Point mutations in a minibinder against RimP

The target was ribosome maturation factor RimP from a Thermoleophilia bacterium.

Target sequence: MARHFDRERELHGRIAAALAPALPAIEVLEVELNDPQEKVTVFIDSPDGIGLEDCEAVTHAIRDTCPDFELEVSSPGIERPLRAPDHFREVIGEKVRMRQEGRHRASVVVVEAVDETSGVTVRPEGGESRVVPFEELVRCRLVVEDPFAAAAARKGGRA

Starting binder sequence: MRFDLTLEDARRAVETIPRLPVPGRRNVYEVDPEEDDGEPKLVTAQHVATLRRGEIRLRHRYTLLRRARPDDPDVSPNGWVVRVLDEDR

This is the structural model for those sequences.
Amino acid sequence: MARHFDRERELHGRIAAALAPALPAIEVLEVELNDPQEKVTVFIDSPDGIGLEDCEAVTHAIRDTCPDFELEVSSPGIERPLRAPDHFREVIGEKVRMRQEGRHRASVVVVEAVDETSGVTVRPEGGESRVVPFEELVRCRLVVEDPFAAAAARKGGRA
Amino acid sequence: MRFDLTLEDARRAVETIPRLPVPGRRNVYEVDPEEDDGEPKLVTAQHVATLRRGEIRLRHRYTLLRRARPDDPDVSPNGWVVRVLDEDR
Repeated sequence: MARHFDRERELHGRIAAALAPALPAIEVLEVELNDPQEKVTVFIDSPDGIGLEDCEAVTHAIRDTCPDFELEVSSPGIERPLRAPDHFREVIGEKVRMRQEGRHRASVVVVEAVDETSGVTVRPEGGESRVVPFEELVRCRLVVEDPFAAAAARKGGRA
Repeated sequence: MRFDLTLEDARRAVETIPRLPVPGRRNVYEVDPEEDDGEPKLVTAQHVATLRRGEIRLRHRYTLLRRARPDDPDVSPNGWVVRVLDEDR
């Protein structure tokens, strides 16, 4: 776990560094390394959204970072990955599924606060808040408990 | 008891239906339940490029969601039925 996580974080840094000069408007949200499948998945986003042409352009910009692996570049899914402090600032008050270094299992927690220096403050259901340093953040995805709530609110406004 | 979105429904939702304003989420789309069995359904799309052995393939990856029914298999931890469809471009 720690050895894989370190390699994954190092790869993330190399991919972001390769991307930044070529496509500065596109952010690397997360890099997922799958050694058994020899596959790297790179999630990207931008303020204007991501299309197929963006995924293709990023692929060209970063292809030399992992030459022996299959490389997948993707816009985020509904349960988007969270890595950088700004990602967590957007979801204060929301639930996330988080895996922290040194813990056996992922857990669902509510994001309470973000500090670039100390990390993200989270609260498990029925438990006490804790601070997770970003260097201990193995994986984090937004939890979608009721994707239809926003749809129901919108339709309820119809006459 | 049936509900499954077709690939055609997923394309239409992504191309024509306005995005839902869900915090921290983009590209979440609603299929109008009045055009089907009246149950709310959602589509989200990912744009994907895969490089393998020098070749790039472009794909749409659709994730379709609906509320679980009592007899549905493979319900997600959050209580939804989820189906993933890939379409080569």

All structures and changes in binding described here were predicted, and none was measured.

Round 1 made R25A in a binder loop. According to the model, the mutation likely enhanced binding. R25 had made no steady contact with the target, and the alanine only grazed target I78, L142 and V144. The firmer new contacts lay elsewhere: binder L20 settled against target A150, binder R26 formed a salt bridge with target E90, and binder P40 reached target A151. Removing a long, charged side chain that had no partner may have let the loop lie closer to the target. The R25A variant became the working design.

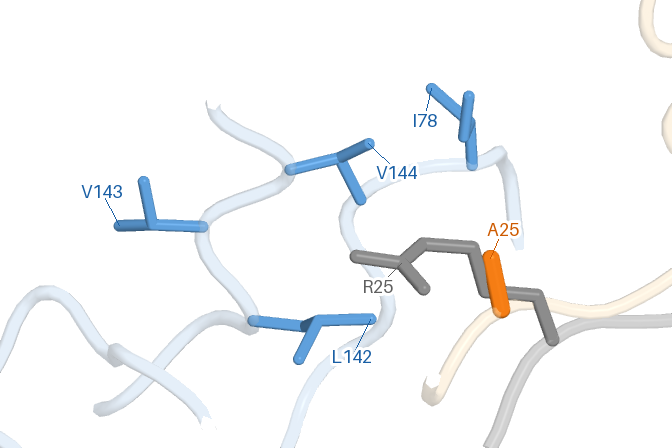
R25A beside target I78, L142, V143 and V144, with the old side chain in gray, the new one in orange and the target residues in blue. These views use one predicted model apiece and draw its polar contacts as dashes; the text counts only contacts that most of the models share.

Round 2 tried G54R, in the loop between the binder's first and second strands. Modeling suggested that the binder retained about the same affinity. Glycine had only brushed target R63, and arginine did no more. A positive side chain has little to gain beside another arginine, and this one found no other partner. The mutation was not kept.

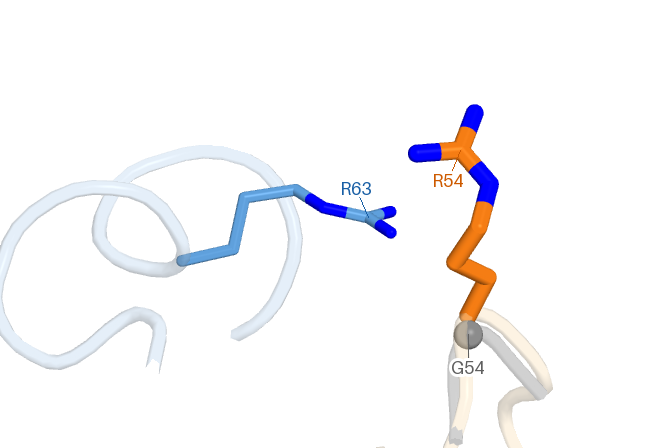
G54R with target R63.

Round 3 introduced E30S in a binder loop. Once it was made, the predicted interaction stayed much as in the working design. The glutamate had formed salt bridges with R154 and K155 on a target helix, whereas the short serine only skimmed target A151. Binder P40 lost its contact with A151, while hydrogen bonds appeared from the backbone of binder P18 to target R154 and from binder N78 to target E79. Either these offset the losses or the salt bridges were worth little, as is common for charge pairs exposed to water. E30 stayed.

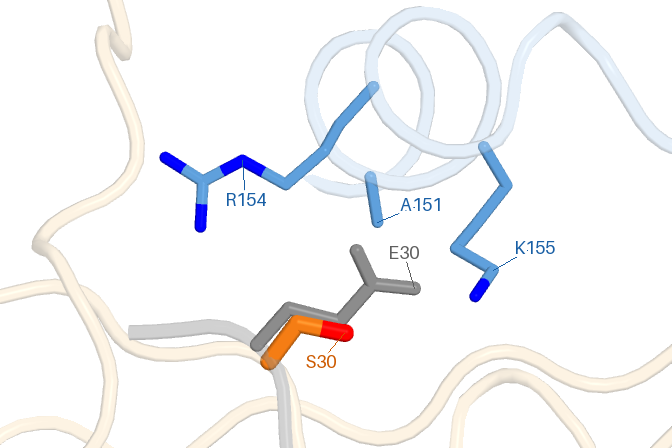
E30S with target A151, R154 and K155.

Round 4 placed R66P in the binder's second strand. The model indicated that this likely diminished binding severely. R66 had touched target F148 only lightly, and the proline had no steady contact, so little was lost at the site itself. However, the binder shifted on the target. Binder L20 came away from target A150, A151 and R154, and binder R61 ended up near the like charge of target K39. Proline lacks a backbone amide hydrogen and restricts backbone angles, so it may have distorted the strand here. The mutation was dropped.

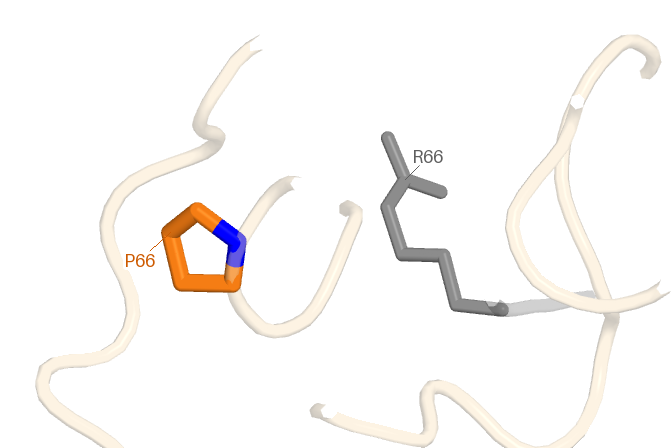
R66P, with the earlier binder overlaid on the variant's pose and no target residue near enough to draw.

Round 5 tested T44Y in the binder's first strand. In the modeling, affinity for the target was essentially retained. Threonine had rested against target I78, and tyrosine kept that contact while extending to target G77. Meanwhile, binder L20 lost target A150, and the backbone of binder G24 lost its hydrogen bond to target R80. There seemed to be room for a large neutral ring beside this target loop, but no net benefit. The working design kept T44.

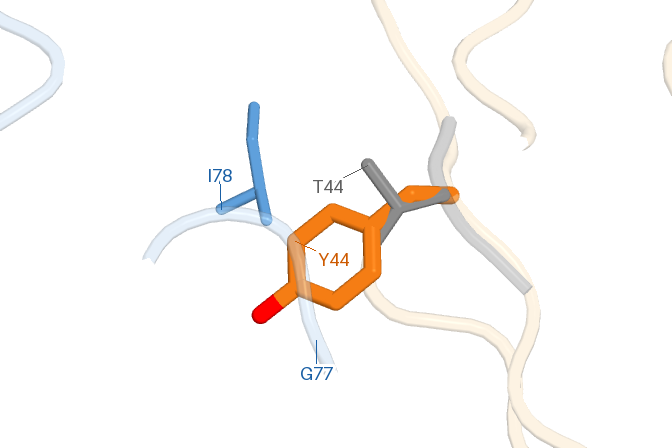
T44Y with target G77 and I78.

Round 6 made L42E, also in the first strand. With this mutation, the predicted interaction was undermined. Leucine had lain against target P147 and F148, and glutamate still did. Those nonpolar rings offer a carboxylate nothing to replace the water it gives up, which probably made the same contacts less favorable. Binder L20 also lost target A150, A151 and R154. Binder R19 gained a salt bridge to target D54 and a hydrogen bond to the backbone of target G49, and binder R26 met target I78, but these evidently did not compensate. L42 was retained.

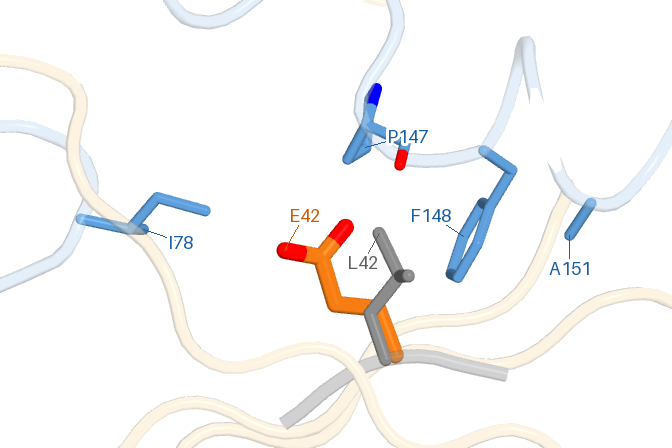
L42E with target I78, P147, F148 and A151.

Round 7 tried L51F near the end of the first strand. By the model's account, it likely had little effect on binding. Leucine had nestled against target T59, R63 and L71. Phenylalanine kept the contacts with T59 and R63 and the backbone hydrogen bond with L71, though it no longer packed against that residue. Either hydrophobic side chain seemed adequate while the strand pairing held. The working design was unchanged.

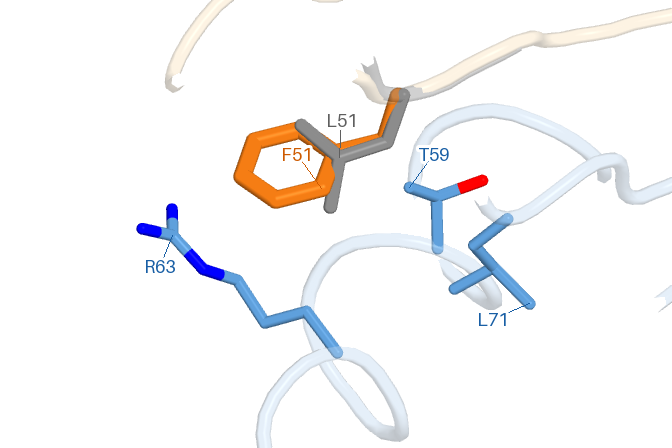
L51F with target T59, R63 and L71.

Round 8 introduced P40T in the loop leading into the first strand. Modeling suggested that the binder lost much of its affinity. Proline had sat against F148 and A151 on the target helix. The variant could not be placed on the target with confidence, so its contacts were unknown. The proline ring may have both supplied a nonpolar surface and held the loop in shape, roles that a more flexible, polar threonine would fill poorly. P40 stayed.

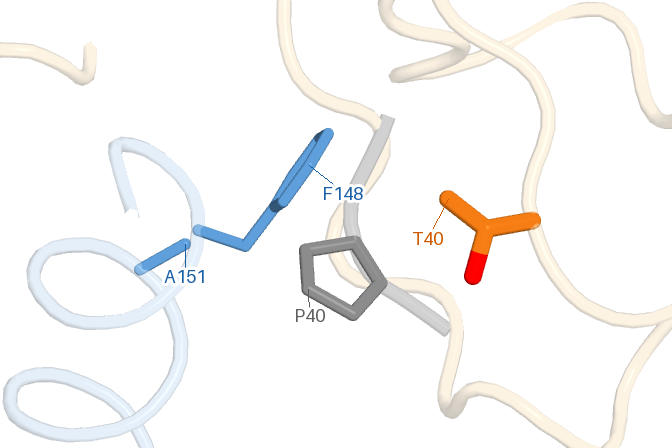
P40T overlaid on the earlier design's pose, with target F148 and A151.

Round 9 made A49Y in the first strand. Once tyrosine was in place, the computed interaction was badly undermined. Alanine had fitted against target C55 while its backbone paired with target V73. Tyrosine kept both, reached target E56 and T59, and hydrogen-bonded to target H60. Binder T50 also gained a hydrogen bond to target E72. Farther away, however, binder L20 lost target A150 and A151, and binder P40 lost A151. The bulky ring may have acted as a wedge where a methyl group fitted, adding local contacts at the expense of the overall fit. The mutation was discarded.

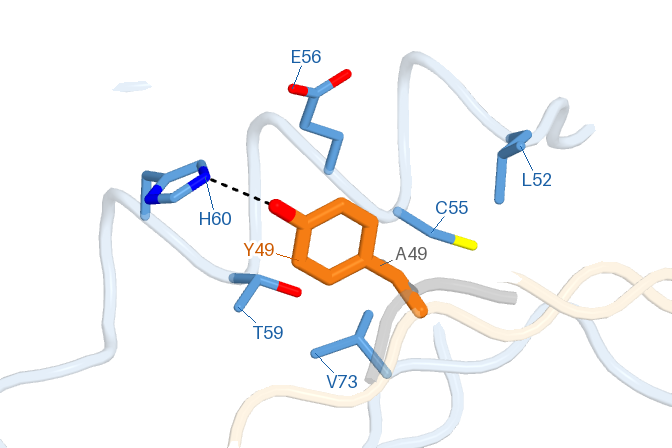
A49Y with target L52, C55, E56, T59, H60 and V73.

Round 10 tested R52L at the end of the binder's first strand. According to the model, it likely diminished binding by a wide margin. Arginine had lain along target E70 and formed a salt bridge with it. No reliable placement emerged for the variant. Leucine cannot pair with a carboxylate, so the mutation may have removed an anchor that helped align this strand with the target's. R52 was kept.

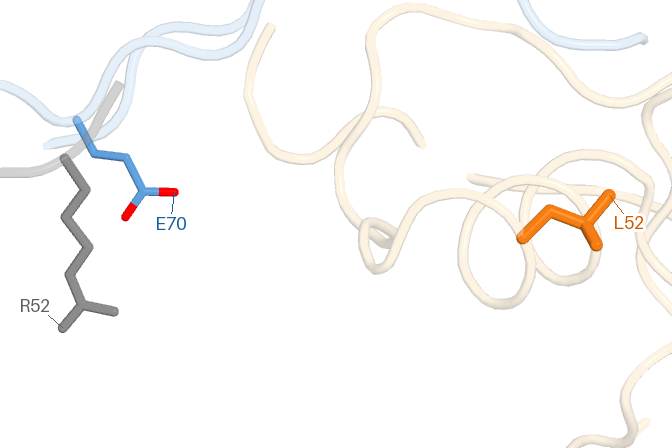
R52L overlaid on the earlier design's pose, with target E70.

Round 11 returned to binder position 44 with T44D. In the modeling, the binder lost affinity. Where threonine had contacted target I78, aspartate contacted both G77 and I78 and hydrogen-bonded to the I78 backbone. The binder also moved. Its V31 and D36 met target F148 and its P33 met target A152, while its L20 left target A150, A151 and R154. Since the much larger tyrosine had been tolerated, a charge beside the hydrophobic I78 was a likelier cause than size. The mutation was not carried forward.

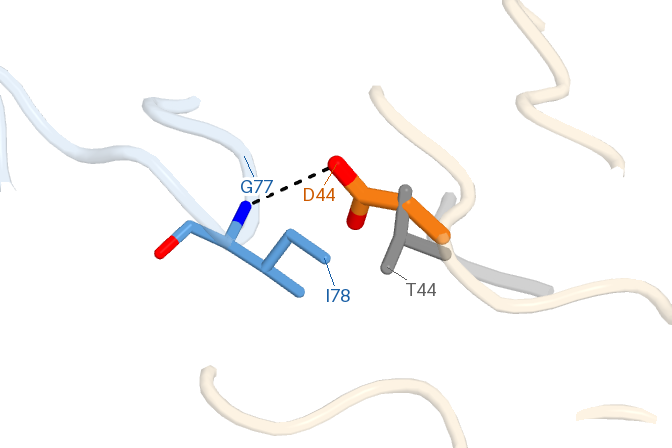
T44D with target G77 and I78.

Round 12 revisited binder position 52 with R52F. With that change, the predicted interaction was greatly weakened. The packing and salt bridge with target E70 disappeared, and phenylalanine found no lasting partner. The binder shifted, separating its P40 from target A151 and its W80 from target P147, and breaking the hydrogen bond from its H47 to the backbone of target I50. Both an aliphatic and an aromatic replacement had now fared poorly, which suggested that arginine's charge and reach mattered more than bulk. R52 stayed again.

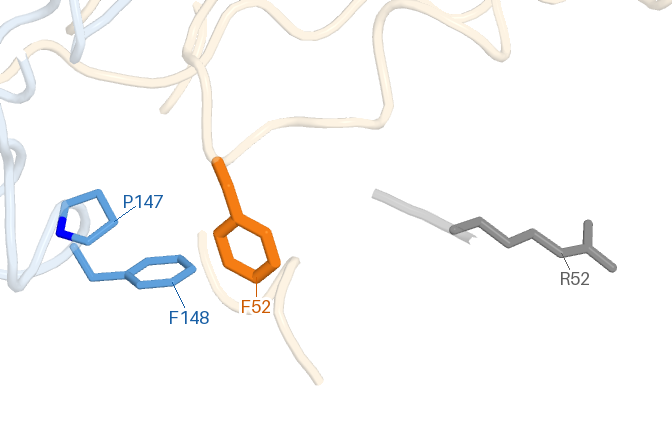
R52F with target P147 and F148, the earlier binder overlaid on the variant's pose.

Round 13 placed A45P in the first strand. The model indicated that it likely enhanced binding. Alanine and proline both made only glancing contact with target S75 and P76. A hydrogen bond appeared between binder N78 and target E79, but it had also appeared in round 3 without a net gain, so the contacts did not clearly explain the result. Proline may have fixed the backbone in a shape already suited to the target loop, in contrast to its effect at binder position 66. A45P joined R25A in the working design.

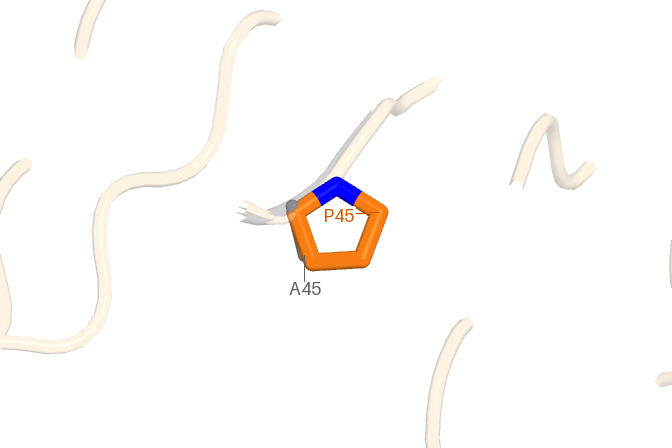
A45P, with no target residue near enough to draw.

Round 14 tried L58V in the second strand. Modeling suggested that the binder retained the affinity of the new working design. Leucine had leaned on target E56, and the shorter valine leaned on target L52 instead. This looked like an even exchange of packing along the same target helix. The mutation was not adopted.

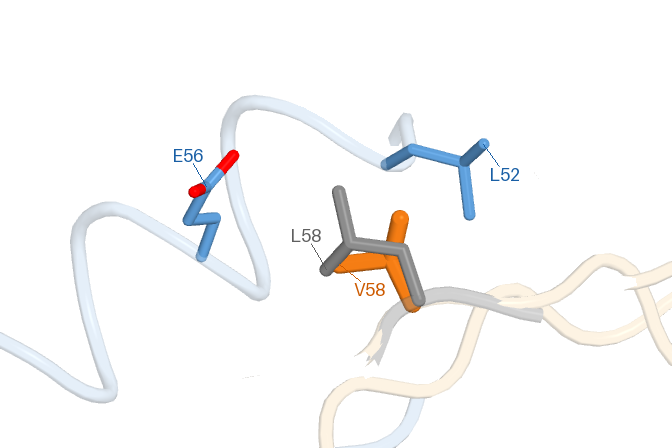
L58V with target L52 and E56.

Round 15 made R67A, also in the second strand. After the mutation, the computed interaction was preserved at about the level of the working design. Arginine had formed a salt bridge with target D146 and rested on target F148, and alanine kept only the F148 contact. As with binder E30, a charge pair with this end of the target appeared dispensable. R67 was left in place.

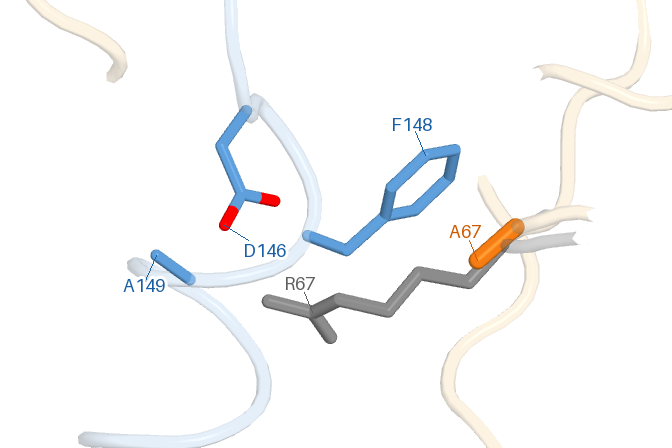
R67A with target D146, F148 and A149.

The best design overall carried R25A and A45P, and it was predicted to bind far better than the starting binder, with a confidently modeled interface.

Final binder sequence: MRFDLTLEDARRAVETIPRLPVPGARNVYEVDPEEDDGEPKLVTPQHVATLRRGEIRLRHRYTLLRRARPDDPDVSPNGWVVRVLDEDR

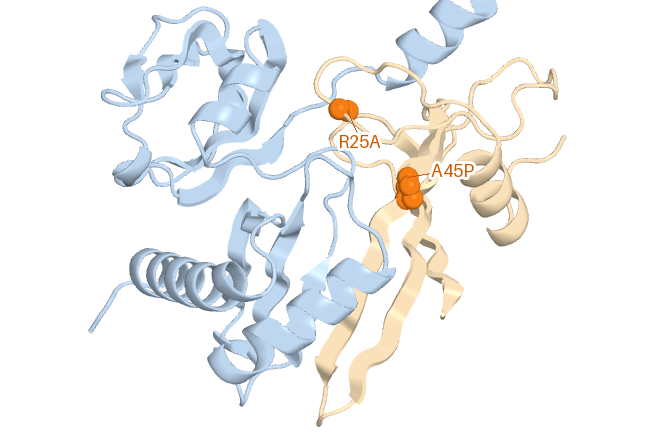
The whole final complex, with the target in pale blue, the binder in pale orange and the side chains changed by R25A and A45P as orange spheres.

The predictions favored a binder whose first strand paired with the target backbone, through binder H47, A49 and L51 opposite target S75, V73 and L71. Along that strand, they preferred small alanine to tyrosine at position 49, accepted either leucine or phenylalanine at 51, and strongly preferred arginine at 52 beside target E70, although the final model showed that pair packing without the salt bridge. They also favored nonpolar cover for target P147, F148 and A151, supplied by binder P40 and L42. Binder L20 lay on the same helix and often came away in variants predicted to bind less well, but it was never mutated itself.

The predicted gains came from alanine at binder position 25 and proline at 45, both of which hardly touched the target and may have acted through the binder's shape. Binder positions 30, 54, 58 and 67 tolerated the replacements tried, and 44 accepted neutral threonine or tyrosine. The predictions argued against acidic side chains at 42 or 44, a bulky ring at 49, hydrophobic replacements at 52, giving up the proline at 40, and introducing one at 66.